Q: The target is a bacterial DUF3806 domain-containing protein.

Target sequence: MKVQETPPDQKRLDLIQAVIVDAASLLDVDLKRDSPQAIMQKVNDAVVDLVFERPSPVSEDENPHLVLGALWGAQMARQFHWYWADVVIDEEFKEVAMISPNQEMIIFPFSFTAACIDKQCICTILLAFNMLLENDRIGEISPGTYENIMLMVHHIVPPYELE

Starting minibinder: MDEIFKRIDKMSLDELIAFLEELAEGLPSWLRDFVQQFLKYVEEKAEELKEDPEDGDEAYEEFVEKHEKYLRKLAKRLALYLEGKYPN

This is the structural model for those sequences.
Amino acid sequence: MKVQETPPDQKRLDLIQAVIVDAASLLDVDLKRDSPQAIMQKVNDAVVDLVFERPSPVSEDENPHLVLGALWGAQMARQFHWYWADVVIDEEFKEVAMISPNQEMIIFPFSFTAACIDKQCICTILLAFNMLLENDRIGEISPGTYENIMLMVHHIVPPYELE
Amino acid sequence: MDEIFKRIDKMSLDELIAFLEELAEGLPSWLRDFVQQFLKYVEEKAEELKEDPEDGDEAYEEFVEKHEKYLRKLAKRLALYLEGKYPN
């Protein structure tokens, strides 16, 4: 995977922040007082509720992948000092990403959350967050490799393949 | 390790769930919680499909086949995790 990043402009950062504030209201979380792990529990539970077609704090009419993905990215920034970036993958696919310092690791919070809601994969959002929080193995990744941590979880839990 | 993998390959869905619940007792809480939540989903969905008279047999059998395959993989991964080994 070839990753070419640019910083998002201030207009995009402002939009993401507005979505984060809206997400906090919808999930009834305090962005300053609640721990990142506690907020991530609520993000994960909301995705799981949507997957199982249970009542969720974020309805399908509220663009749940944007709401929950933005809040997830915000907790990656708070807990691990990751940063938002616009990326082009393999010179072709444009994505919004959260990237670790030294470009060791990457996630795609909007597209991965959408994939979970569409039942294209199992919701491992909280598992991946906790893997980073509790696991020292992350320090073995070479800088600039952009390792997708949502693929790294498959060393512990197999992918939930549809085919 | 080869012996336990051969055992896992012969387990039914119910046996896999019970085995994974036992394995989960040895996991750190953050991983155990994920496993237990997923096993609860599999149990509840399998029971729902078994009791549905309109689509029950084919849908149930398809669900069981897919989830036996997945749970065998999960059981093998967690067994390796508990021994401190991670397959690539």
């Amino acid at each position: 995977m070839k990753v070419q990043e640019t910083p998002p402009d201030q207009k995009r950062l402002d939009l993401i922040q507005a979505v984060i504030v809206d997400a906090a209201s919808l999930l009834d979380v305090d962005l300053k007082r609640d721990s990142p792990q506690a907020i991530m529990q609520k993000v994960n539970d909301a995705v799981v509720d949507l997957v199982f077609e249970r009542p969720s704090p974020v309805s399908e009419d509220e663009n749940p992948h944007l709401v929950l993905g933005a809040l997830w990215g915000a907790q990656m920034a708070r807990q691990f000092h990751w940063y938002w970036a616009d990326v082009v993958i393999d010179e072709e696919f444009k994505e919004v990403a959260m990237i670790s310092p030294n470009q060791e690791m990457i996630i795609f919070p909007f597209s991965f959350t959408a994939a979970c809601i569409d039942k294209q994969c199992i919701c491992t959002i909280l598992l991946a967050f906790n893997m980073l929080l509790e696991n020292d193995r992350i320090g073995e990744i070479s800088p600039g490799t952009y390792e997708n941590i949502m693929l790294m979880v498959h060393h512990i839990v197999p992918p939930y393949e549809l085919e | 390790m080869d012996e336990i993998f051969k055992r896992i390959d012969k387990m039914s869905l119910d046996e896999l769930i019970a085995f994974l619940e036992e394995l989960a007792e040895g996991l750190p809480s953050w991983l155990r919680d994920f496993v237990q939540q997923f096993l609860k989903y599999v149990e509840e969905k399998a029971e729902e499909l078994k009791e549905d008279p309109e689509d029950g047999d084919e849908a149930y059998e398809e669900f069981v086949e897919k989830h036996e395959k997945y749970l065998r993989k999960l059981a093998k991964r967690l067994a390796l995790y508990l021994e401190g080994k991670y397959p690539n």

All structures and binding outcomes here are computed predictions, not laboratory measurements.

What does K73R do in the first round?

A: The design ranks about level with the start, which remains the running best. The binder's Lys73, in helix 4, rests against the target's Pro158. Arginine keeps that contact and the positive charge, and adds a hydrogen bond to the backbone of target Pro159, but the extra bond brings no evident benefit.

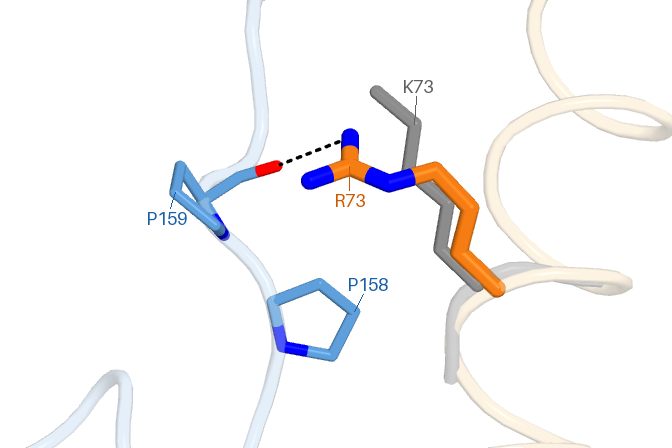
K73R, with the old side chain in gray, the new one in orange and target residues Pro158 and Pro159 in blue. Each close-up shows one of several predicted models, with close polar atoms joined by dashes; the description keeps to bonds found in a majority of the models.

Q: What about P87A, in the loop at the binder's tail?

A: The ranking is essentially unchanged, so proline stays. Binder Pro87 only grazes the target's His155, and alanine makes no lasting contact with the target. In this design there seems to be little to lose here.

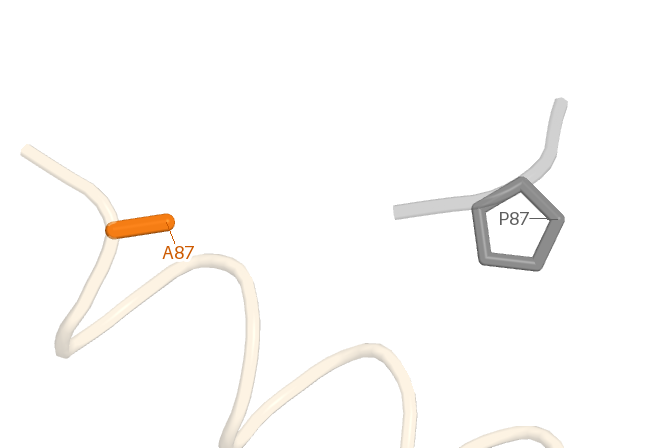
P87A, with the old binder laid onto the new pose.

Q: And Y86Q, next door?

A: This too ranks about the same and is not kept. Binder Tyr86 hydrogen-bonds to the target's Arg137 and lies against both Arg137 and His155. Glutamine retains only the packing against Arg137, which suggests that the tyrosine's hydrogen bond and histidine contact contribute little.

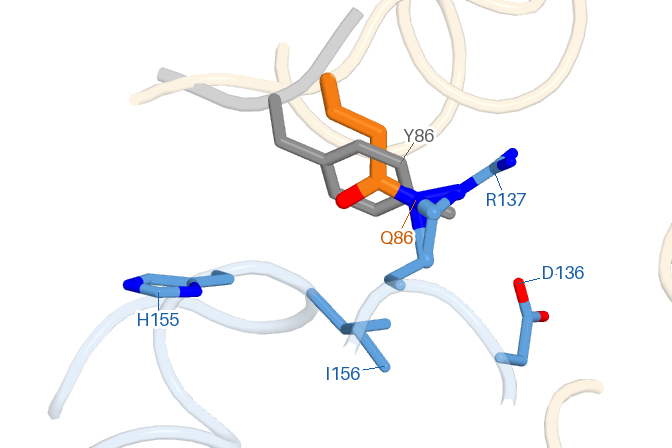
Y86Q beside target residues Asp136, Arg137, His155 and Ile156.

Q: How does F34Q, in helix 3, fare?

A: The modelled interface deteriorates sharply, and the mutation is dropped. Binder Phe34 sits among the target's Ile122, Thr124, Leu127 and Val157, a largely hydrophobic patch well suited to an aromatic ring. With glutamine, the binder cannot be placed reliably on the target. A polar amide is probably a poor cover for that patch, and Phe34 looks like an anchor.

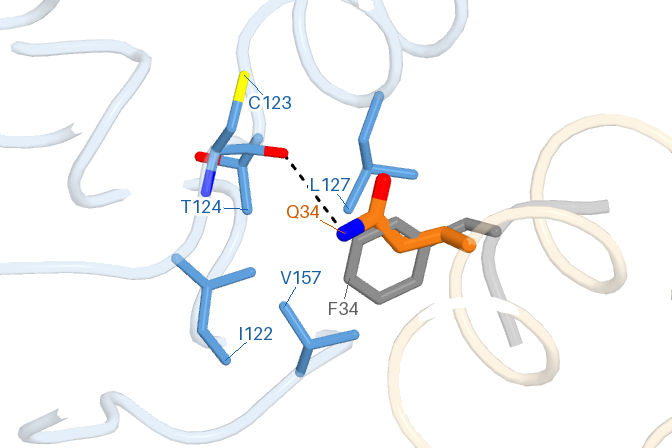
F34Q with target residues Ile122, Thr124, Leu127 and Val157.

Q: What happens with Y41F, further along that helix?

A: The modelled interface holds steady, and the running best keeps its tyrosine. Binder Tyr41 leans on the target's Phe52. Phenylalanine does the same and also reaches target Leu162, so the hydroxyl appears dispensable, though removing it gains nothing.

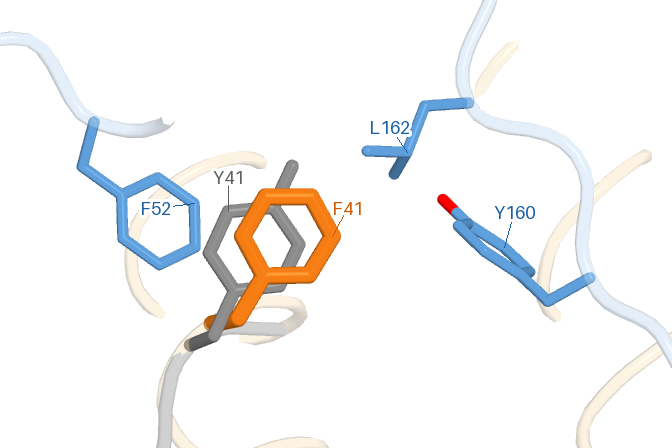
Y41F near target residues Phe52, Tyr160 and Leu162.

Q: The next round is L31F. How does it compare?

A: It ranks alongside the running best and is set aside. In helix 3, binder Leu31 touches the target's Ile156. The larger ring extends to target Val157 as well, and binder Tyr70 picks up target Ile122. Either hydrophobic side chain seems adequate for this nonpolar surface.

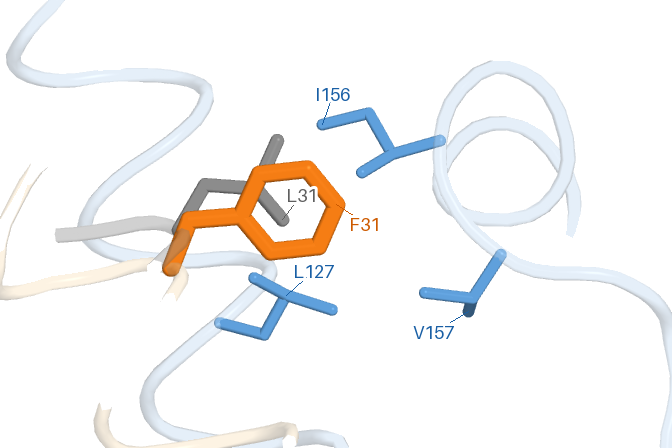
L31F with target residues Leu127, Ile156 and Val157.

Q: What about the reverse substitution at another position, F38L?

A: The ranking hardly moves, and phenylalanine stays. Binder Phe38, also in helix 3, contacts the target's Ile122 and Tyr160, whereas the smaller leucine has no persistent partner. Those contacts apparently carry little weight: a residue can sit in the interface without being essential to it.

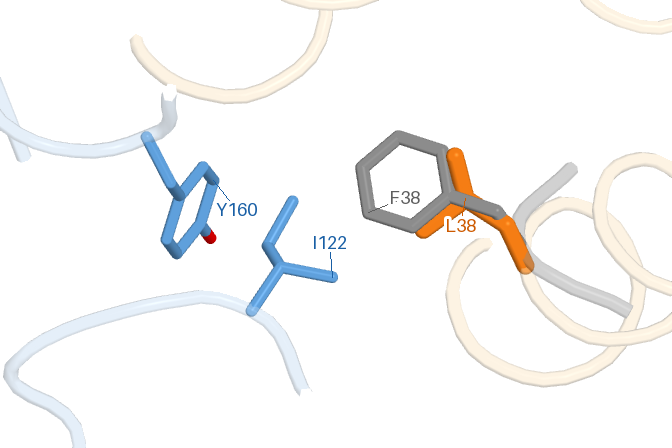
F38L beside target residues Ile122 and Tyr160.

Q: What comes of R77Y, in helix 4?

A: The modelled interface improves, and this design becomes the running best. Binder Arg77 hydrogen-bonds to the backbone of the target's His154 and lies against Ile156 and Pro158. Tyrosine gives up that bond but covers the target's His155, Ile156, Val157 and Pro158. A broad ring plausibly suits this mostly nonpolar stretch better than a flexible, charged chain does.

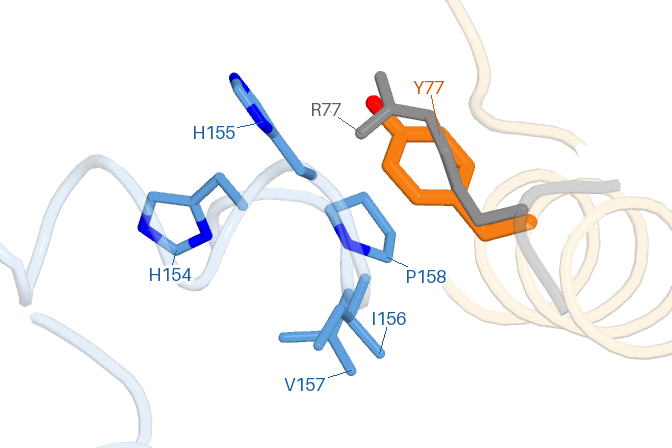
R77Y along the target segment from His154 to Pro158.

Q: With Tyr77 in place, what does K66R do?

A: It ranks higher, so the running best now carries both R77Y and K66R. Binder Lys66, in helix 4, merely brushes the target's Glu163. Arginine settles against target Tyr160 and hydrogen-bonds to the backbone of Glu161. Its flat guanidinium group can pack and donate hydrogen bonds at once, which may explain the gain.

Contacts shift elsewhere too. Binder Tyr81 gains packing with target Asp136 and Ile156, and the backbone of binder Lys85 bonds to target Arg137. Meanwhile, binder Phe38 leaves target Tyr160, and binder Tyr77 leaves target His155.

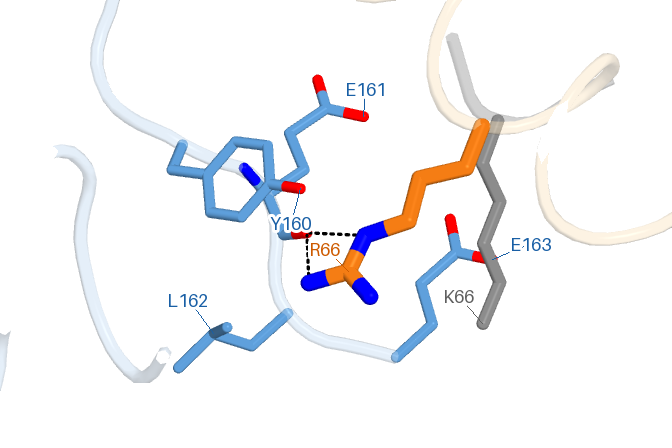
K66R with target residues Tyr160, Glu161, Leu162 and Glu163.

Q: Back at position 73, how does K73I turn out?

A: It ranks far lower and is discarded. In the running best, binder Lys73 forms a salt bridge with the target's Glu161 besides touching Pro158. Isoleucine keeps Pro158 and adds target Leu162, but cannot pair with a charge. Binder Tyr81 also loses its packing with target Asp136 and Ile156, as does binder Tyr86 with target His155. Since arginine is tolerated in the starting design, the position probably favors a long, positive side chain.

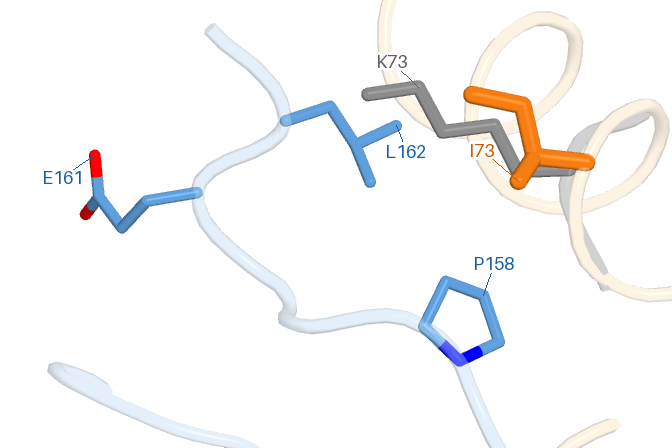
K73I near target residues Pro158, Glu161 and Leu162.

Q: What is the effect of G84S, in the tail loop?

A: The modelled interface deteriorates, so glycine stays. Binder Gly84 scarcely meets the target's Arg137, while serine hydrogen-bonds to it, and binder Lys85 gains a salt bridge with target Asp136. However, the bridge from binder Lys73 to target Glu161 disappears, and binder Tyr81 loses its backbone bond to target Arg137 and its contact with Ile156. Glycine may allow a loop shape that serine disturbs.

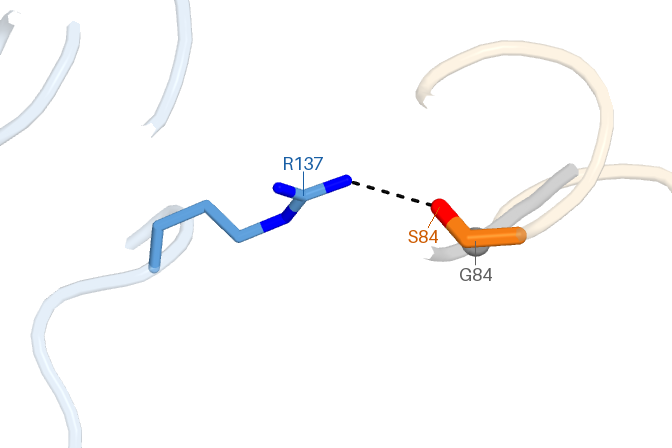
G84S beside target residue Arg137.

Q: And Y77I?

A: The design falls far below the running best, which keeps Tyr77. Isoleucine still touches the target's Ile156 and Pro158 but misses Val157, as binder Leu74 now does too. Binder Tyr81 loses its packing with target Asp136 and its backbone bond to Arg137. Taken with the arginine comparison, this suggests that hydrophobicity alone is not enough, and that the ring's reach and shape matter.

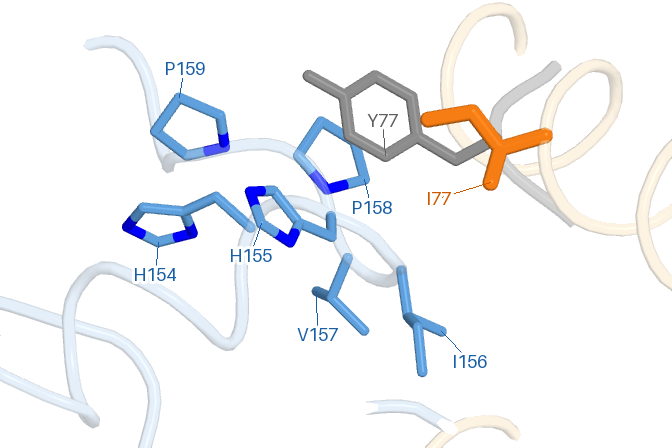
Y77I along the target segment from His154 to Pro159.

Q: How does the round with P87N go?

A: It ranks lower and is not carried forward. In the running best, binder Pro87 rests on the target's His155, while asparagine finds no stable contact. Binder Tyr77 regains His155, but binder Trp30 and Tyr81 lose packing with target Asp136, and Tyr81 also with Ile156. Proline may matter more now that it is engaged than in the starting design, where alanine replaces it harmlessly, or asparagine may simply fit the loop less well.

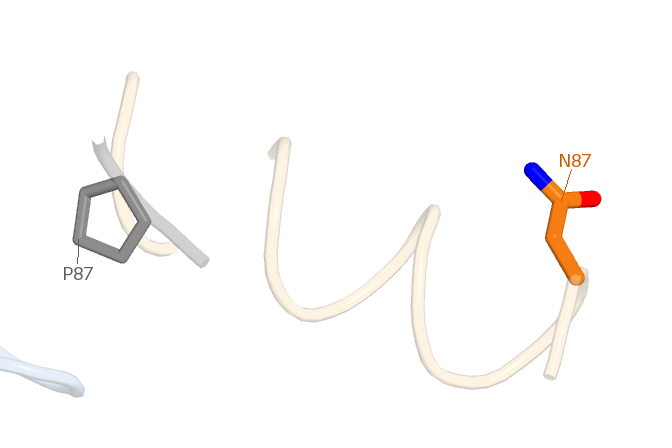
P87N, with the old binder superimposed on the new pose.

Q: What does Y81Q do, in helix 4?

A: The modelled interface deteriorates, and tyrosine is retained. Binder Tyr81 lies against the target's Asp136, Arg137 and Ile156, hydrogen-bonding to Asp136 and, through its own backbone, to Arg137. Glutamine engages only Ile156, by packing and a bond to its backbone. The binder's Trp30, Lys85 and Tyr86 also lose their respective links to target Asp136, Arg137 and His155. A ring with a polar tip seems better able to span this mixed surface.

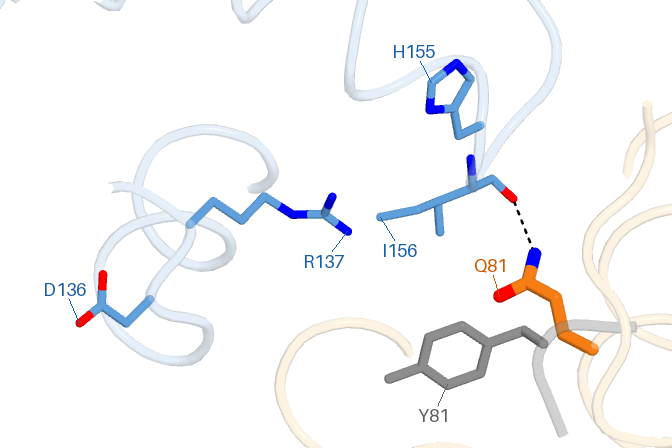
Y81Q with target residues Asp136, Arg137, His155 and Ile156.

Q: What about Y86D?

A: There is no appreciable change in rank, and the running best stands. Binder Tyr86 contacts the target's Arg137 and His155. Aspartate touches and hydrogen-bonds to His155, forming no salt bridge with Arg137 despite its charge. Like glutamine, it implies that this loop position does not need a ring.

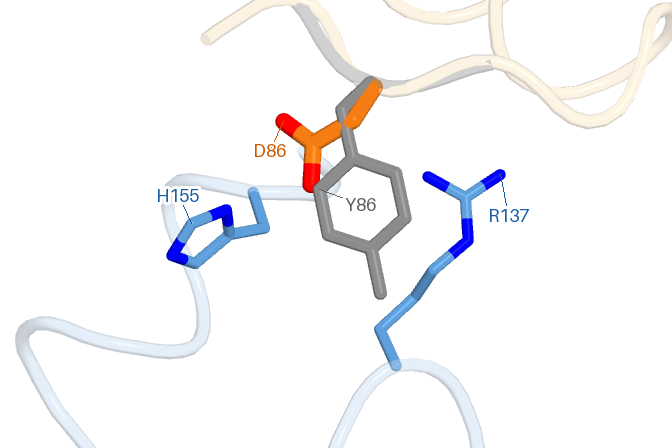
Y86D beside target residues Arg137 and His155.

Q: Where does Q37F, in helix 3, rank?

A: Lower than the running best, so glutamine remains. Binder Gln37 skims the target's Asn44, Asp45 and Val48. Phenylalanine makes firmer contact with Val48, but binder Arg66 comes away from target Tyr160. The ring may be ill suited to this partly polar spot, or may nudge the binder out of position.

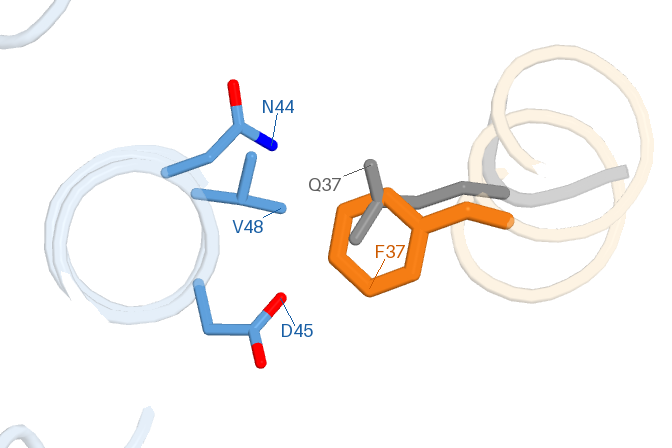
Q37F near target residues Asn44, Asp45 and Val48.

Q: And K85Y, in the tail loop?

A: With this mutation the modelled interface deteriorates, and lysine is kept. The backbone of binder Lys85 hydrogen-bonds to the target's Arg137, whereas tyrosine holds no consistent contact. Binder Arg66 also parts from target Tyr160, and binder Tyr86 from target His155. Because the lost bond belongs to the backbone, the contacts do not directly explain why the side chain matters.

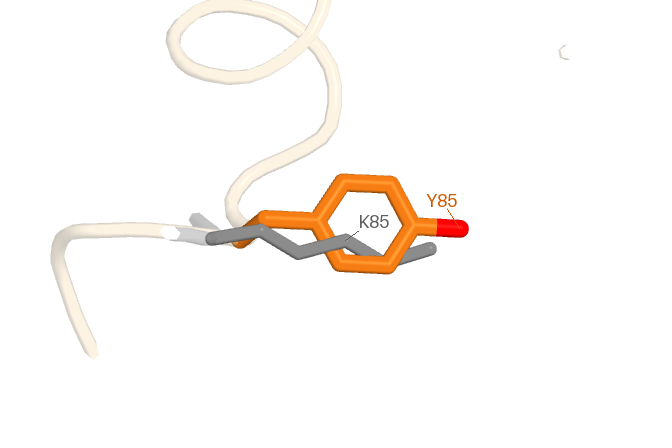
Close-up of K85Y on the binder.

Q: Which design is best overall?

A: The one carrying R77Y and K66R. It ranks far higher than the start, and its interface is predicted with confidence.

Final sequence: MDEIFKRIDKMSLDELIAFLEELAEGLPSWLRDFVQQFLKYVEEKAEELKEDPEDGDEAYEEFVERHEKYLRKLAKYLALYLEGKYPN

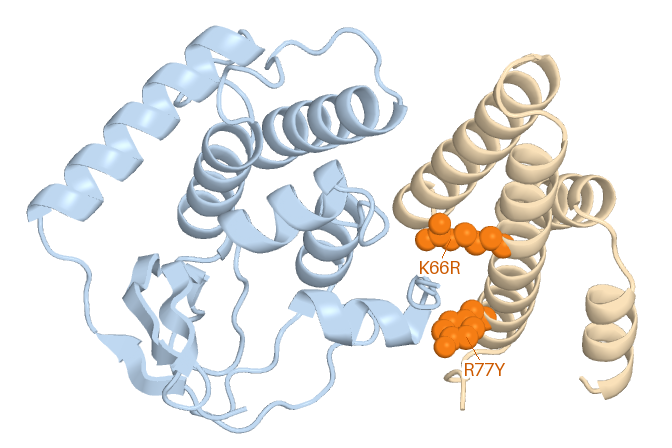
The whole final complex, with the target in pale blue, the binder in pale orange and the side chains changed by K66R and R77Y as orange spheres.

Q: What does this target want from a binder?

A: The predictions favor aromatic rings over its nonpolar surfaces: binder Phe34 on the patch around target Ile122 and Leu127, and binder Tyr77 along target Ile156 to Pro158. They also favor tyrosine at binder position 81, spanning target Ile156 and the charged Asp136 and Arg137. The binder's Trp30, Leu31, Tyr70 and Leu74 fill out this core, though of these only Leu31 is varied.

Near target Tyr160 and Glu161, the predictions favor long, positive side chains, with arginine at binder position 66 and lysine at 73. Modelled salt bridges also join binder Glu44 to target Arg54 and binder Lys69 to target Glu163, but their importance is untested.

Binder positions 31, 38, 41 and 86 tolerate the substitutions tried. The predictions argue against a polar amide at 34, isoleucine at 73 or 77, glutamine at 81 and phenylalanine at 37, and they favor leaving Gly84, Lys85 and Pro87 in the final design's tail.